The binder covers a patch of bacterial UDP-N-acetylglucosamine kinase where a helix lies beside a pair of strands and their connecting loop. Leucines and aromatic rings make much of this surface oily, with polar side chains and exposed backbone around them.

The target sequence is: MTAPKAILVGGANGAGKTTFARQYLPLLHPTIQFLNADEIQRETATPSSSVAAGKVLLRRLATAESSRTSFAVETTLASRMYLPHVQRWNLAGFETILHFIEVPSADFAVGRVRERVRQGGHAIPEEAVRRRYDRGLEPFLHAYRPLFDLWYHWKTDDQGLQLVARKGSGD

The starting design, a helical minibinder of 73 residues, is: NSEEKKIELEFRILLTVLQVIVESREMLKAKLKSELFRKVVKKMKELVKQKRIKDPKAIKKFKKVLKKIKKAQ

A model of the two together, with the target as the first chain:
Amino acid sequence: MTAPKAILVGGANGAGKTTFARQYLPLLHPTIQFLNADEIQRETATPSSSVAAGKVLLRRLATAESSRTSFAVETTLASRMYLPHVQRWNLAGFETILHFIEVPSADFAVGRVRERVRQGGHAIPEEAVRRRYDRGLEPFLHAYRPLFDLWYHWKTDDQGLQLVARKGSGD
Amino acid sequence: NSEEKKIELEFRILLTVLQVIVESREMLKAKLKSELFRKVVKKMKELVKQKRIKDPKAIKKFKKVLKKIKKAQ
């Protein structure tokens, strides 16, 4: 019998988290419910706040936890808000998995977001993109990584994706 | 051209993900039952057969992945 999985997909805005979670994560961890605050915000209405989308996301997380449904959630990791959640998932018997996608620089992240906006994607202020880039790496390395059963550190650029390091068996 | 660049980029990303999978016997055995995994591998084989992938390093790595998949079956 396999434990349910609780997965965080982390990285700066522009790192390709949504594409990774939708197209590549199912290869690694099939039967995963994907939860994305940006999509929830778009679904509810253009003027709705990120706070409202965050509340919906948290409710969906609580439902997945109580139903023991495997899930993945996307976050920049710029905030430490998920630390208590990971600890609770571990205590509840979930297998906890972290995928962090690093981009080469804040400038690269900004460029990726600009291109997405030009193609009709969600606009994010450039200063917020830089701030979240700067704030995401340190919590990943020192706060989040130690709490997870498994973690994968990826780097992406114009040439593709590289696995930089990982923890745990690849079973 | 732009479309061929996108195909080549996606192939390289999928290849990296497949390499992670095949390095674990337990993960690979589980994924052999996955319709999605088999479908992705089949699509990648077709792209190589059709000469849509030019990067010789990527092709070499993909052939190593296929060898590990065959051994696990």

None of these binders has been made or tested, and both their structures and their binding are predictions. Each mutant is compared with its parent, the best design up to that point, and all replacements are in the binder.

## Mutant 1: Positions 9, 17 and 31

Swapping in Leu9Ala, Val17Ala and Lys31Pro is predicted to leave a far weaker binder, so the parent stays. In the parent's first helix, Leu9 rests on target Gln159 and Val17 on target Leu27 and Leu28. Lys31, in the second helix, lies against target Leu28 and hydrogen-bonds to its backbone.

The mutant has no reliable bound structure. The alanines remove hydrophobic surface and proline can disrupt a helix, so any of the three could contribute.

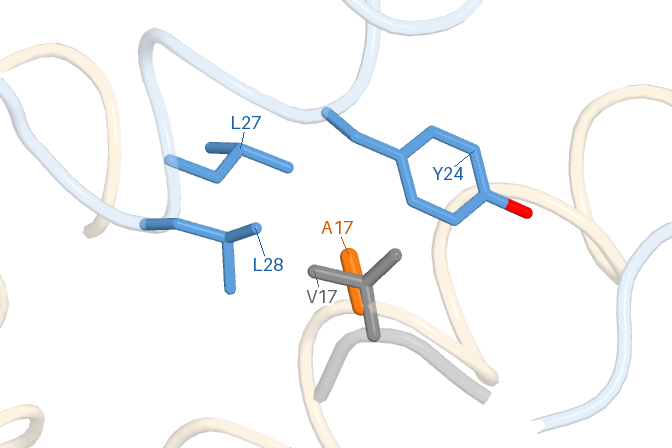
Val17Ala beside target Tyr24, Leu27 and Leu28, with the old side chain in gray, the new one in orange and target residues in blue. Here and below, any dashes link polar atoms that lie close in one sampled model; the text goes by what most predictions agree on, which may be fewer bonds.

## Mutant 2: Position 20

Built from the same parent, Val20Met is modelled as much the weaker binder and is dropped. Binder Val20, in the first helix, fits against target Tyr152, Trp154 and Leu163. Methionine keeps both rings but trades target Leu163 for Leu28. Since both side chains are hydrophobic, the likely problem is shape, with a long, flexible chain standing where a compact one fits.

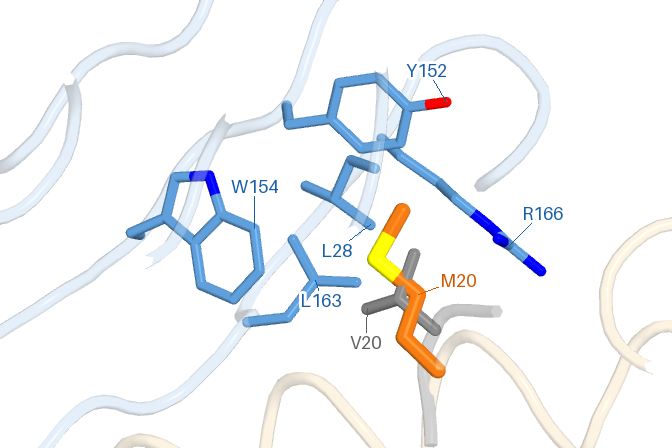
Val20Met among target Leu28, Tyr152, Trp154 and Leu163.

## Mutant 3: Position 26

Glu26Asn roughly matches the parent in predicted binding and is not kept. Neither side chain at this second-helix position makes lasting contact with the target, which probably explains why losing the charge matters so little.

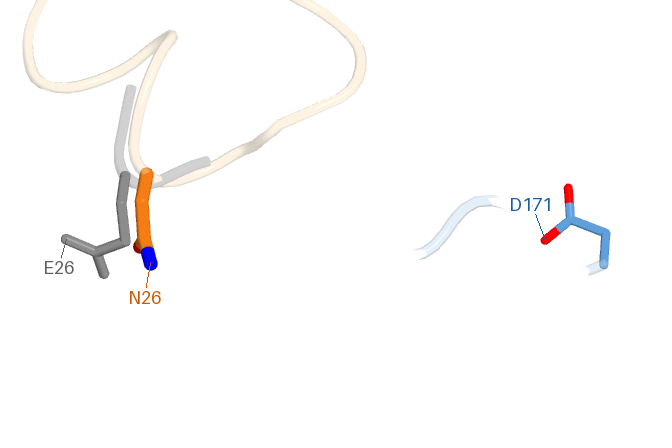
Glu26Asn with target Asp171.

## Mutant 4: Positions 12, 23 and 26

Introducing Arg12Ser, Glu23Gln and Glu26Lys is expected to leave an about equally good binder, and the parent stands. Binder Arg12 hydrogen-bonds to the backbone of target Gln159, a residue that serine only grazes. Meanwhile, binder Gln23 turns glutamate's faint contact with target Arg166 into a hydrogen bond, and position 26 stays out of the interface. The lost and gained bonds may cancel, or neither may be worth much.

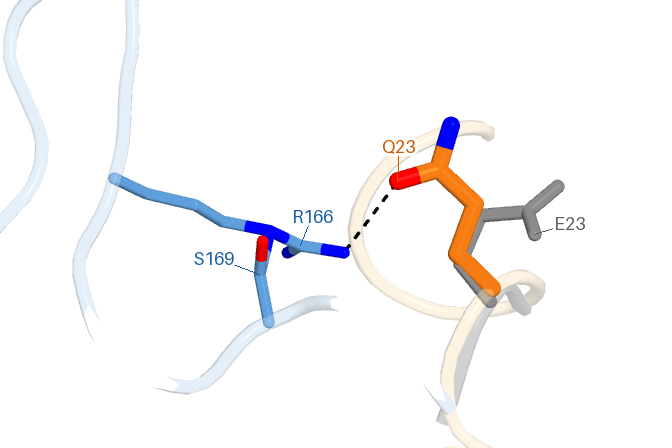
Glu23Gln near target Arg166 and Ser169.

## Mutant 5: Positions 16, 21 and 24

The mutant carrying Thr16Asn, Ile21Tyr and Ser24Ala is computed to bind far more weakly than its parent and is discarded. Binder Thr16 normally nestles against target Trp154, Leu161 and Gln162, hydrogen-bonding to the Leu161 backbone. Binder Ile21 covers target Leu27 and Leu28, while Ser24, in a binder loop, brushes target Asp171.

The mutant cannot be placed on the target with confidence. Losing threonine's mix of methyl and hydroxyl groups, or crowding the leucines with tyrosine, could be responsible, but the effects are not separated.

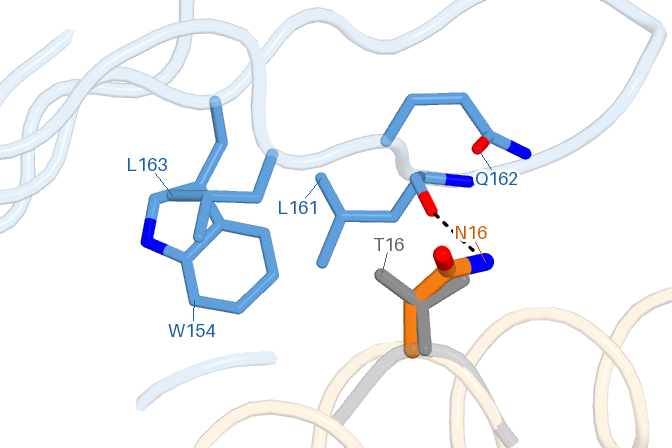
Thr16Asn beside target Trp154, Leu161, Gln162 and Leu163.

## Mutant 6: Position 17

Val17Ala alone falls far short of the parent in predicted binding and is rejected. Valine sits against target Leu27 and Leu28, whereas alanine yields no dependable complex. Removing just two methyl groups is enough for a loss like that of the first mutant, suggesting that binder Val17 is a hydrophobic anchor.

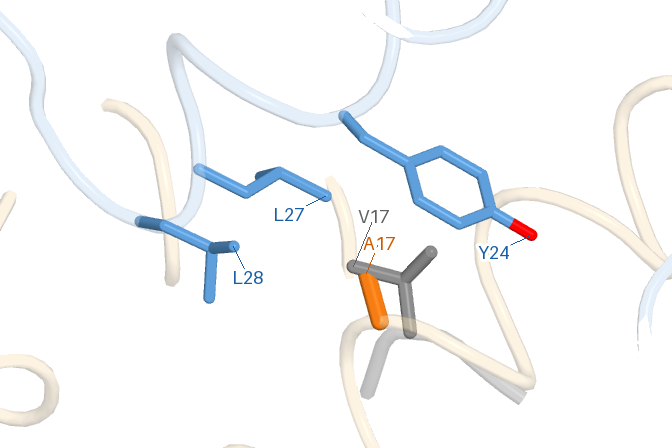
Val17Ala facing target Tyr24, Leu27 and Leu28.

## Mutant 7: Positions 12, 20 and 21

Swapping in Arg12Gln, Val20Ile and Ile21Val is predicted to weaken binding, so the parent remains. Binder Gln12 loses the bond to target Gln159, Ile20 adds target Leu28 to valine's contacts, and Val21 keeps target Leu28 but lets go of Leu27.

Other contacts shift too. Binder Val17 and Lys31 gain partners, but Ile13 leaves target Gly160 and Thr16 loses its bond to target Leu161. The helix may be sitting differently, though no single replacement can be blamed.

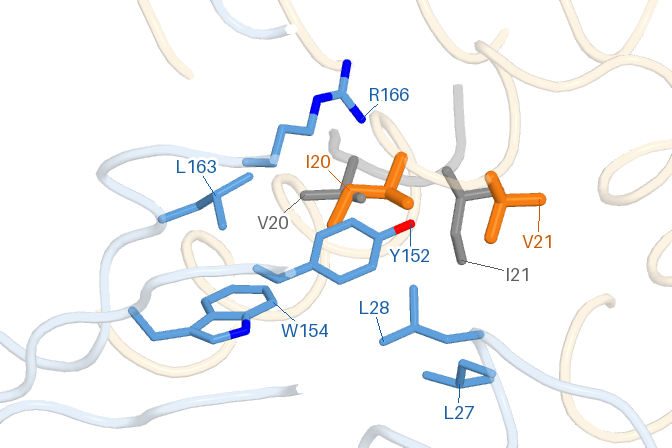
Val20Ile and Ile21Val with target Leu27, Leu28, Tyr152, Trp154 and Leu163.

## Mutant 8: Position 14

Built from the starting design, Leu14Tyr is modelled as the stronger binder and becomes the parent. Leucine at this first-helix position reaches only target Tyr24, while tyrosine spans Tyr24 and Leu27. Phe37, in the binder's third helix, also settles onto target Leu27. The broader aromatic side chain seems to cover more of the target's oily helix.

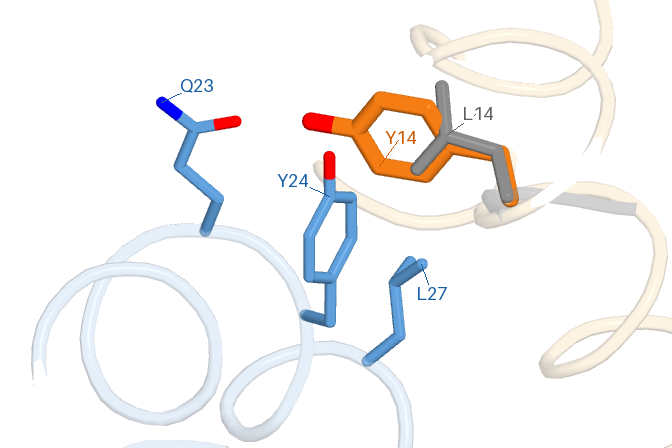
Leu14Tyr beside target Gln23, Tyr24 and Leu27.

## Mutant 9: Positions 13, 20 and 24

Together, Ile13Ser, Val20Thr and Ser24Asp outperform the parent in predicted binding, and all three are carried forward. Binder Ile13 lies against target Tyr24, Gly160 and Leu161. Serine keeps the Tyr24 contact and hydrogen-bonds to the Leu161 backbone.

Binder Thr20, close to valine in shape, retains target Tyr152 and Trp154, adds Leu163, and bonds through its own backbone to target Arg166. Binder Asp24 just reaches that arginine, where serine has no lasting contact. Small polar groups appear to suit the exposed edge of the strands, although this mutant cannot apportion the credit.

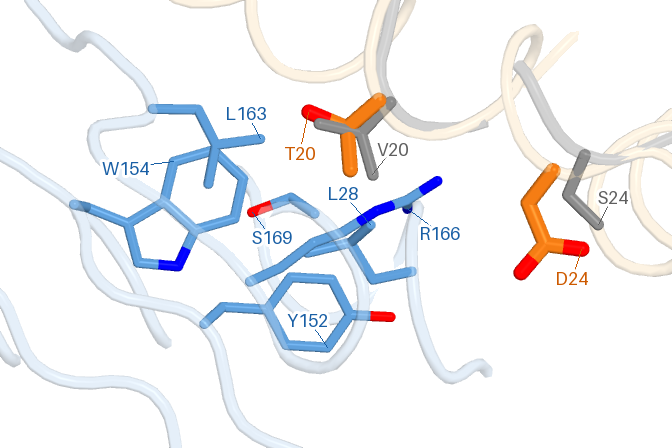
Val20Thr and Ser24Asp with target Tyr152, Trp154, Leu163 and Arg166.

## Mutant 10: Positions 9, 37 and 40

Introducing Leu9Phe, Phe37Tyr and Val40Ser is expected to give a weaker binder, so none is kept. Binder Phe9 adds target Asp158 to leucine's contacts with Gln159 and Gly160, and binder Arg12 gains a hydrogen bond to Gln159. In the third helix, however, Tyr37 and Ser40 only skim target Leu27, which their predecessors press against. That loss may outweigh the gains, or phenylalanine may itself suit the polar loop poorly.

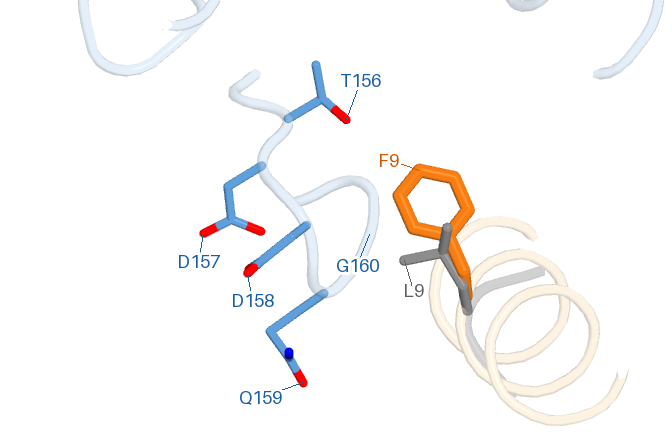
Leu9Phe along the target stretch from Thr156 to Gly160.

## Mutant 11: Position 31

The Lys31Gln mutant is computed to be neither clearly stronger nor weaker, and the parent stays. Lysine lies across target Leu27 and Leu28 and bonds to the Leu28 backbone, while glutamine directs both packing and bonding to Leu27. Binder Thr20 and Met27 pick up target Leu28 as binder Ile21 releases it, so neighbors may be compensating.

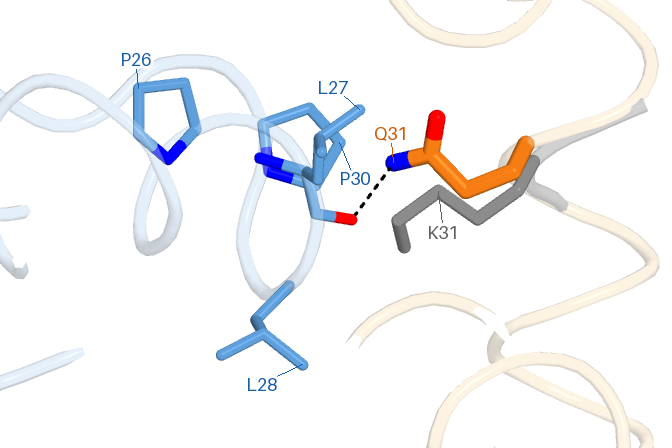
Lys31Gln near target Pro26, Leu27, Leu28 and Pro30.

## Mutant 12: Positions 12, 17 and 37

The combination of Arg12Asn, Val17Trp and Phe37Met greatly underperforms the parent in predicted binding and is dropped. In the parent, Arg12 bonds to the backbone of target Gln159, Phe37 meets target Leu27, and Val17 tucks among target Tyr24, Leu27 and Leu28. No trustworthy complex emerges for the mutant. Tryptophan's bulk in valine's snug space is a plausible cause, though it is not tried alone.

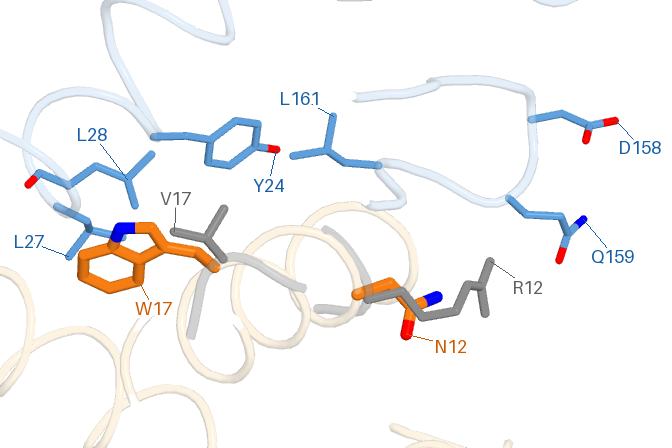
Val17Trp and Arg12Asn laid onto the parent's pose, with target Tyr24, Leu27, Leu28 and Gln159.

## Mutant 13: Positions 31, 37 and 40

Swapping in Lys31Leu, Phe37Met and Val40Lys leaves predicted binding about the same, and the parent is retained. Binder Leu31 keeps target Leu27 but loses the packing and backbone bond at Leu28. Binder Met37 hardly reaches target Leu27, and Lys40 leaves it altogether.

Elsewhere, binder Leu9 gains target Asp158 and binder Met27 gains target Leu28. The third helix's contacts look dispensable here, which cautions against blaming their loss alone for mutant 10.

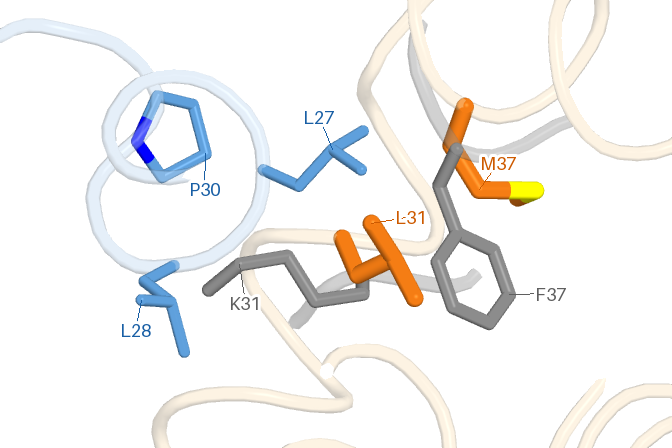
Lys31Leu and Phe37Met with target Leu27, Leu28 and Pro30.

## Mutant 14: Position 13

Built from the parent, Ser13Ile is modelled as the weaker binder, so serine stays. Isoleucine restores the original packing against target Tyr24, Gly160 and Leu161 but gives up the bond to the Leu161 backbone, and binder Leu9 slips off target Gly160. This reversal isolates one part of mutant 9 and shows that Ser13 contributes. A small hydroxyl probably serves this exposed backbone better than a larger hydrocarbon.

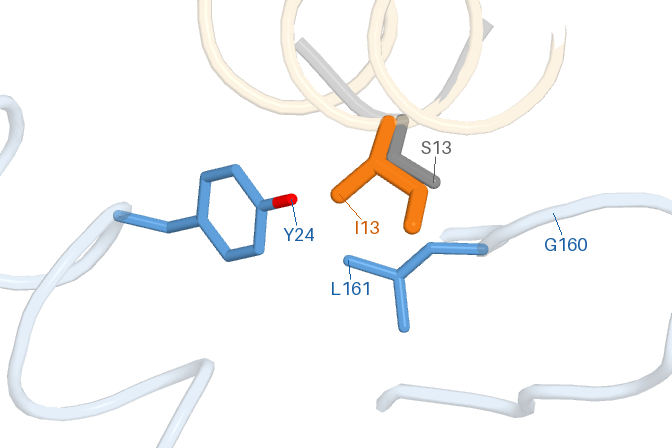
Ser13Ile beside target Tyr24, Gly160 and Leu161.

## Mutant 15: Positions 9, 14 and 37

With Leu9Phe, Tyr14Met and Phe37Lys, predicted binding falls far below the parent's, and the set is discarded. Binder Phe9 again adds target Asp158, and binder Arg12, Ser13 and Met27 also gain contacts. But Met14 keeps only target Tyr24 and Leu27, losing Gln23, and Lys37 scarcely meets target Leu27. Removing two aromatic rings from around that leucine may be costly, although Phe9 could share the blame.

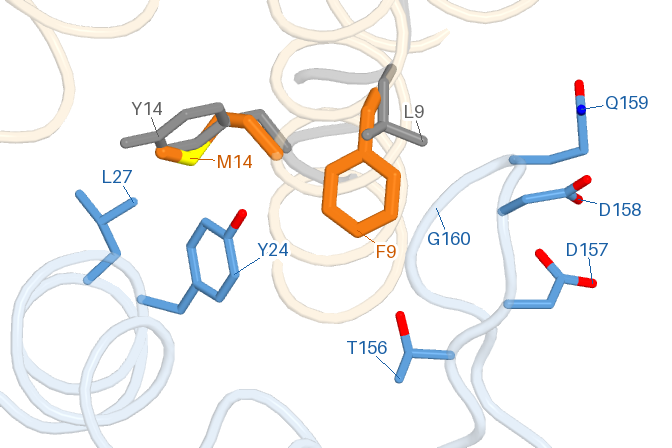
Leu9Phe and Tyr14Met with target Tyr24, Leu27, Asp158, Gln159 and Gly160.

## Mutant 16: Position 4

Introducing Glu4Ala is expected to leave a similarly good binder, and it is not adopted. Neither side chain engages the target from this spot early in the first helix, so there is probably little to gain or lose.

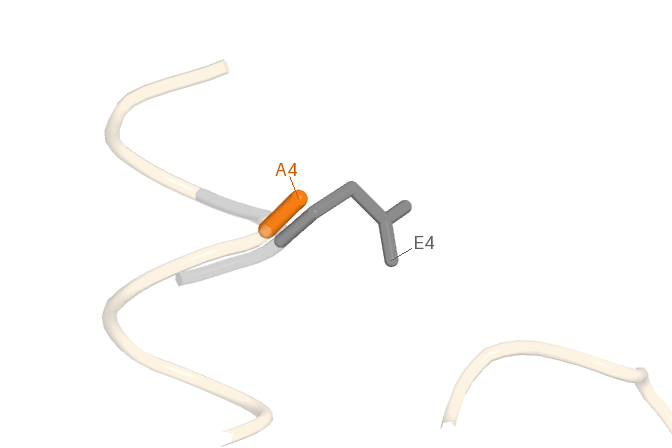
Glu4Ala, with no target residue close enough to draw.

## Mutant 17: Position 23

The Glu23Asn mutant is computed to bind about as well as the parent, which stays. Glutamate only brushes target Arg166, and the shorter asparagine makes no steady contact. Despite their opposite charges, the glutamate and arginine apparently contribute little as a pair.

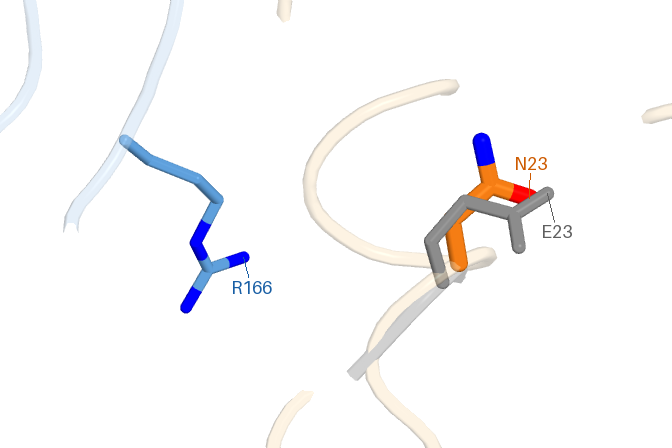
Glu23Asn near target Arg166.

## Mutant 18: Positions 21, 38 and 60

Ile21Val, Arg38Asn and Lys60Arg together outperform the parent in predicted binding and are kept. Binder Val21 withdraws to the fringe of target Leu27 and Leu28, while binder Thr20 and Met27 close onto Leu28. Binder Lys31 moves its hydrogen bond from the backbone of target Leu28 to that of Pro26.

Positions 38 and 60, in the binder's third and fourth helices, have no lasting target contact before or after. The contacts do not clearly explain the gain, and Ile21Val also appears in mutant 7, which fares worse than its parent.

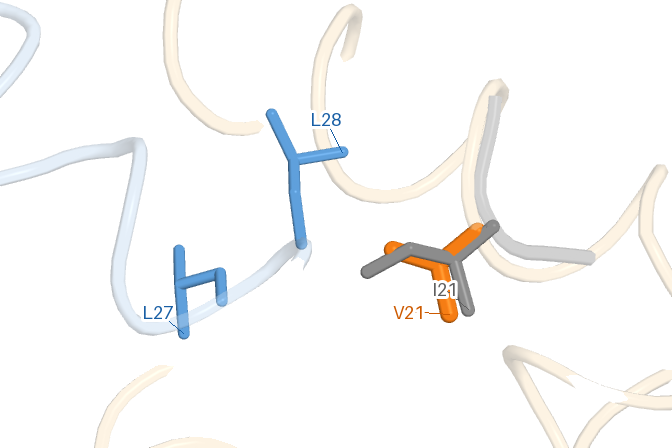
Ile21Val beside target Leu27 and Leu28.

## The final design

The best design overall is mutant 18: NSEEKKIELEFRSYLTVLQTVVEDREMLKAKLKSELFNKVVKKMKELVKQKRIKDPKAIRKFKKVLKKIKKAQ

It carries Ile13Ser, Leu14Tyr, Val20Thr, Ile21Val, Ser24Asp, Arg38Asn and Lys60Arg. It is predicted to bind far better than the starting design, with a confidently modelled interface.

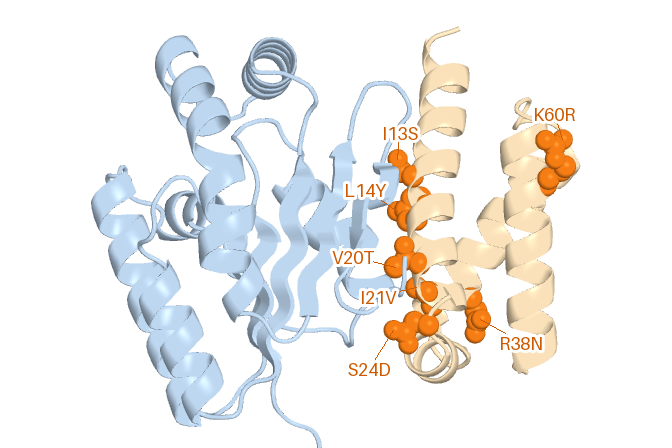
The final complex, with the target in pale blue, the binder in pale orange and side chains that differ from the start as orange spheres.

## What this target wants

The predictions favor a binder whose first helix bridges the target's helix and strands. Facing the helix, they favor a compact hydrophobic Val17 among target Tyr24, Leu27 and Leu28. Nearby they favor an aromatic Tyr14, which in the final design also hydrogen-bonds to target Gln23.

Facing the strands, they favor small hydroxyl-bearing side chains. Binder Ser13 and Thr16 both bond to the backbone of target Leu161, and binder Thr20 fits against target Leu28, Tyr152 and Trp154, though only Ser13 has its benefit isolated. At the rim, binder Asp24 forms a salt bridge with target Arg166 and binder Leu9 rests on the loop between the strands. Binder Met27, Lys31, Leu36, Phe37 and Val40 surround target Leu27 and Leu28, with positions 31, 37 and 40 tolerating some change.

The clearest things to avoid are alanine at binder position 17 and methionine at 20. Tryptophan at 17, phenylalanine at 9, asparagine at 16 and tyrosine at 21 are suspect too, but only from combined replacements. Across this surface, the predictions favor closely fitting side chains and well-placed hydrogen bonds over simply adding contacts.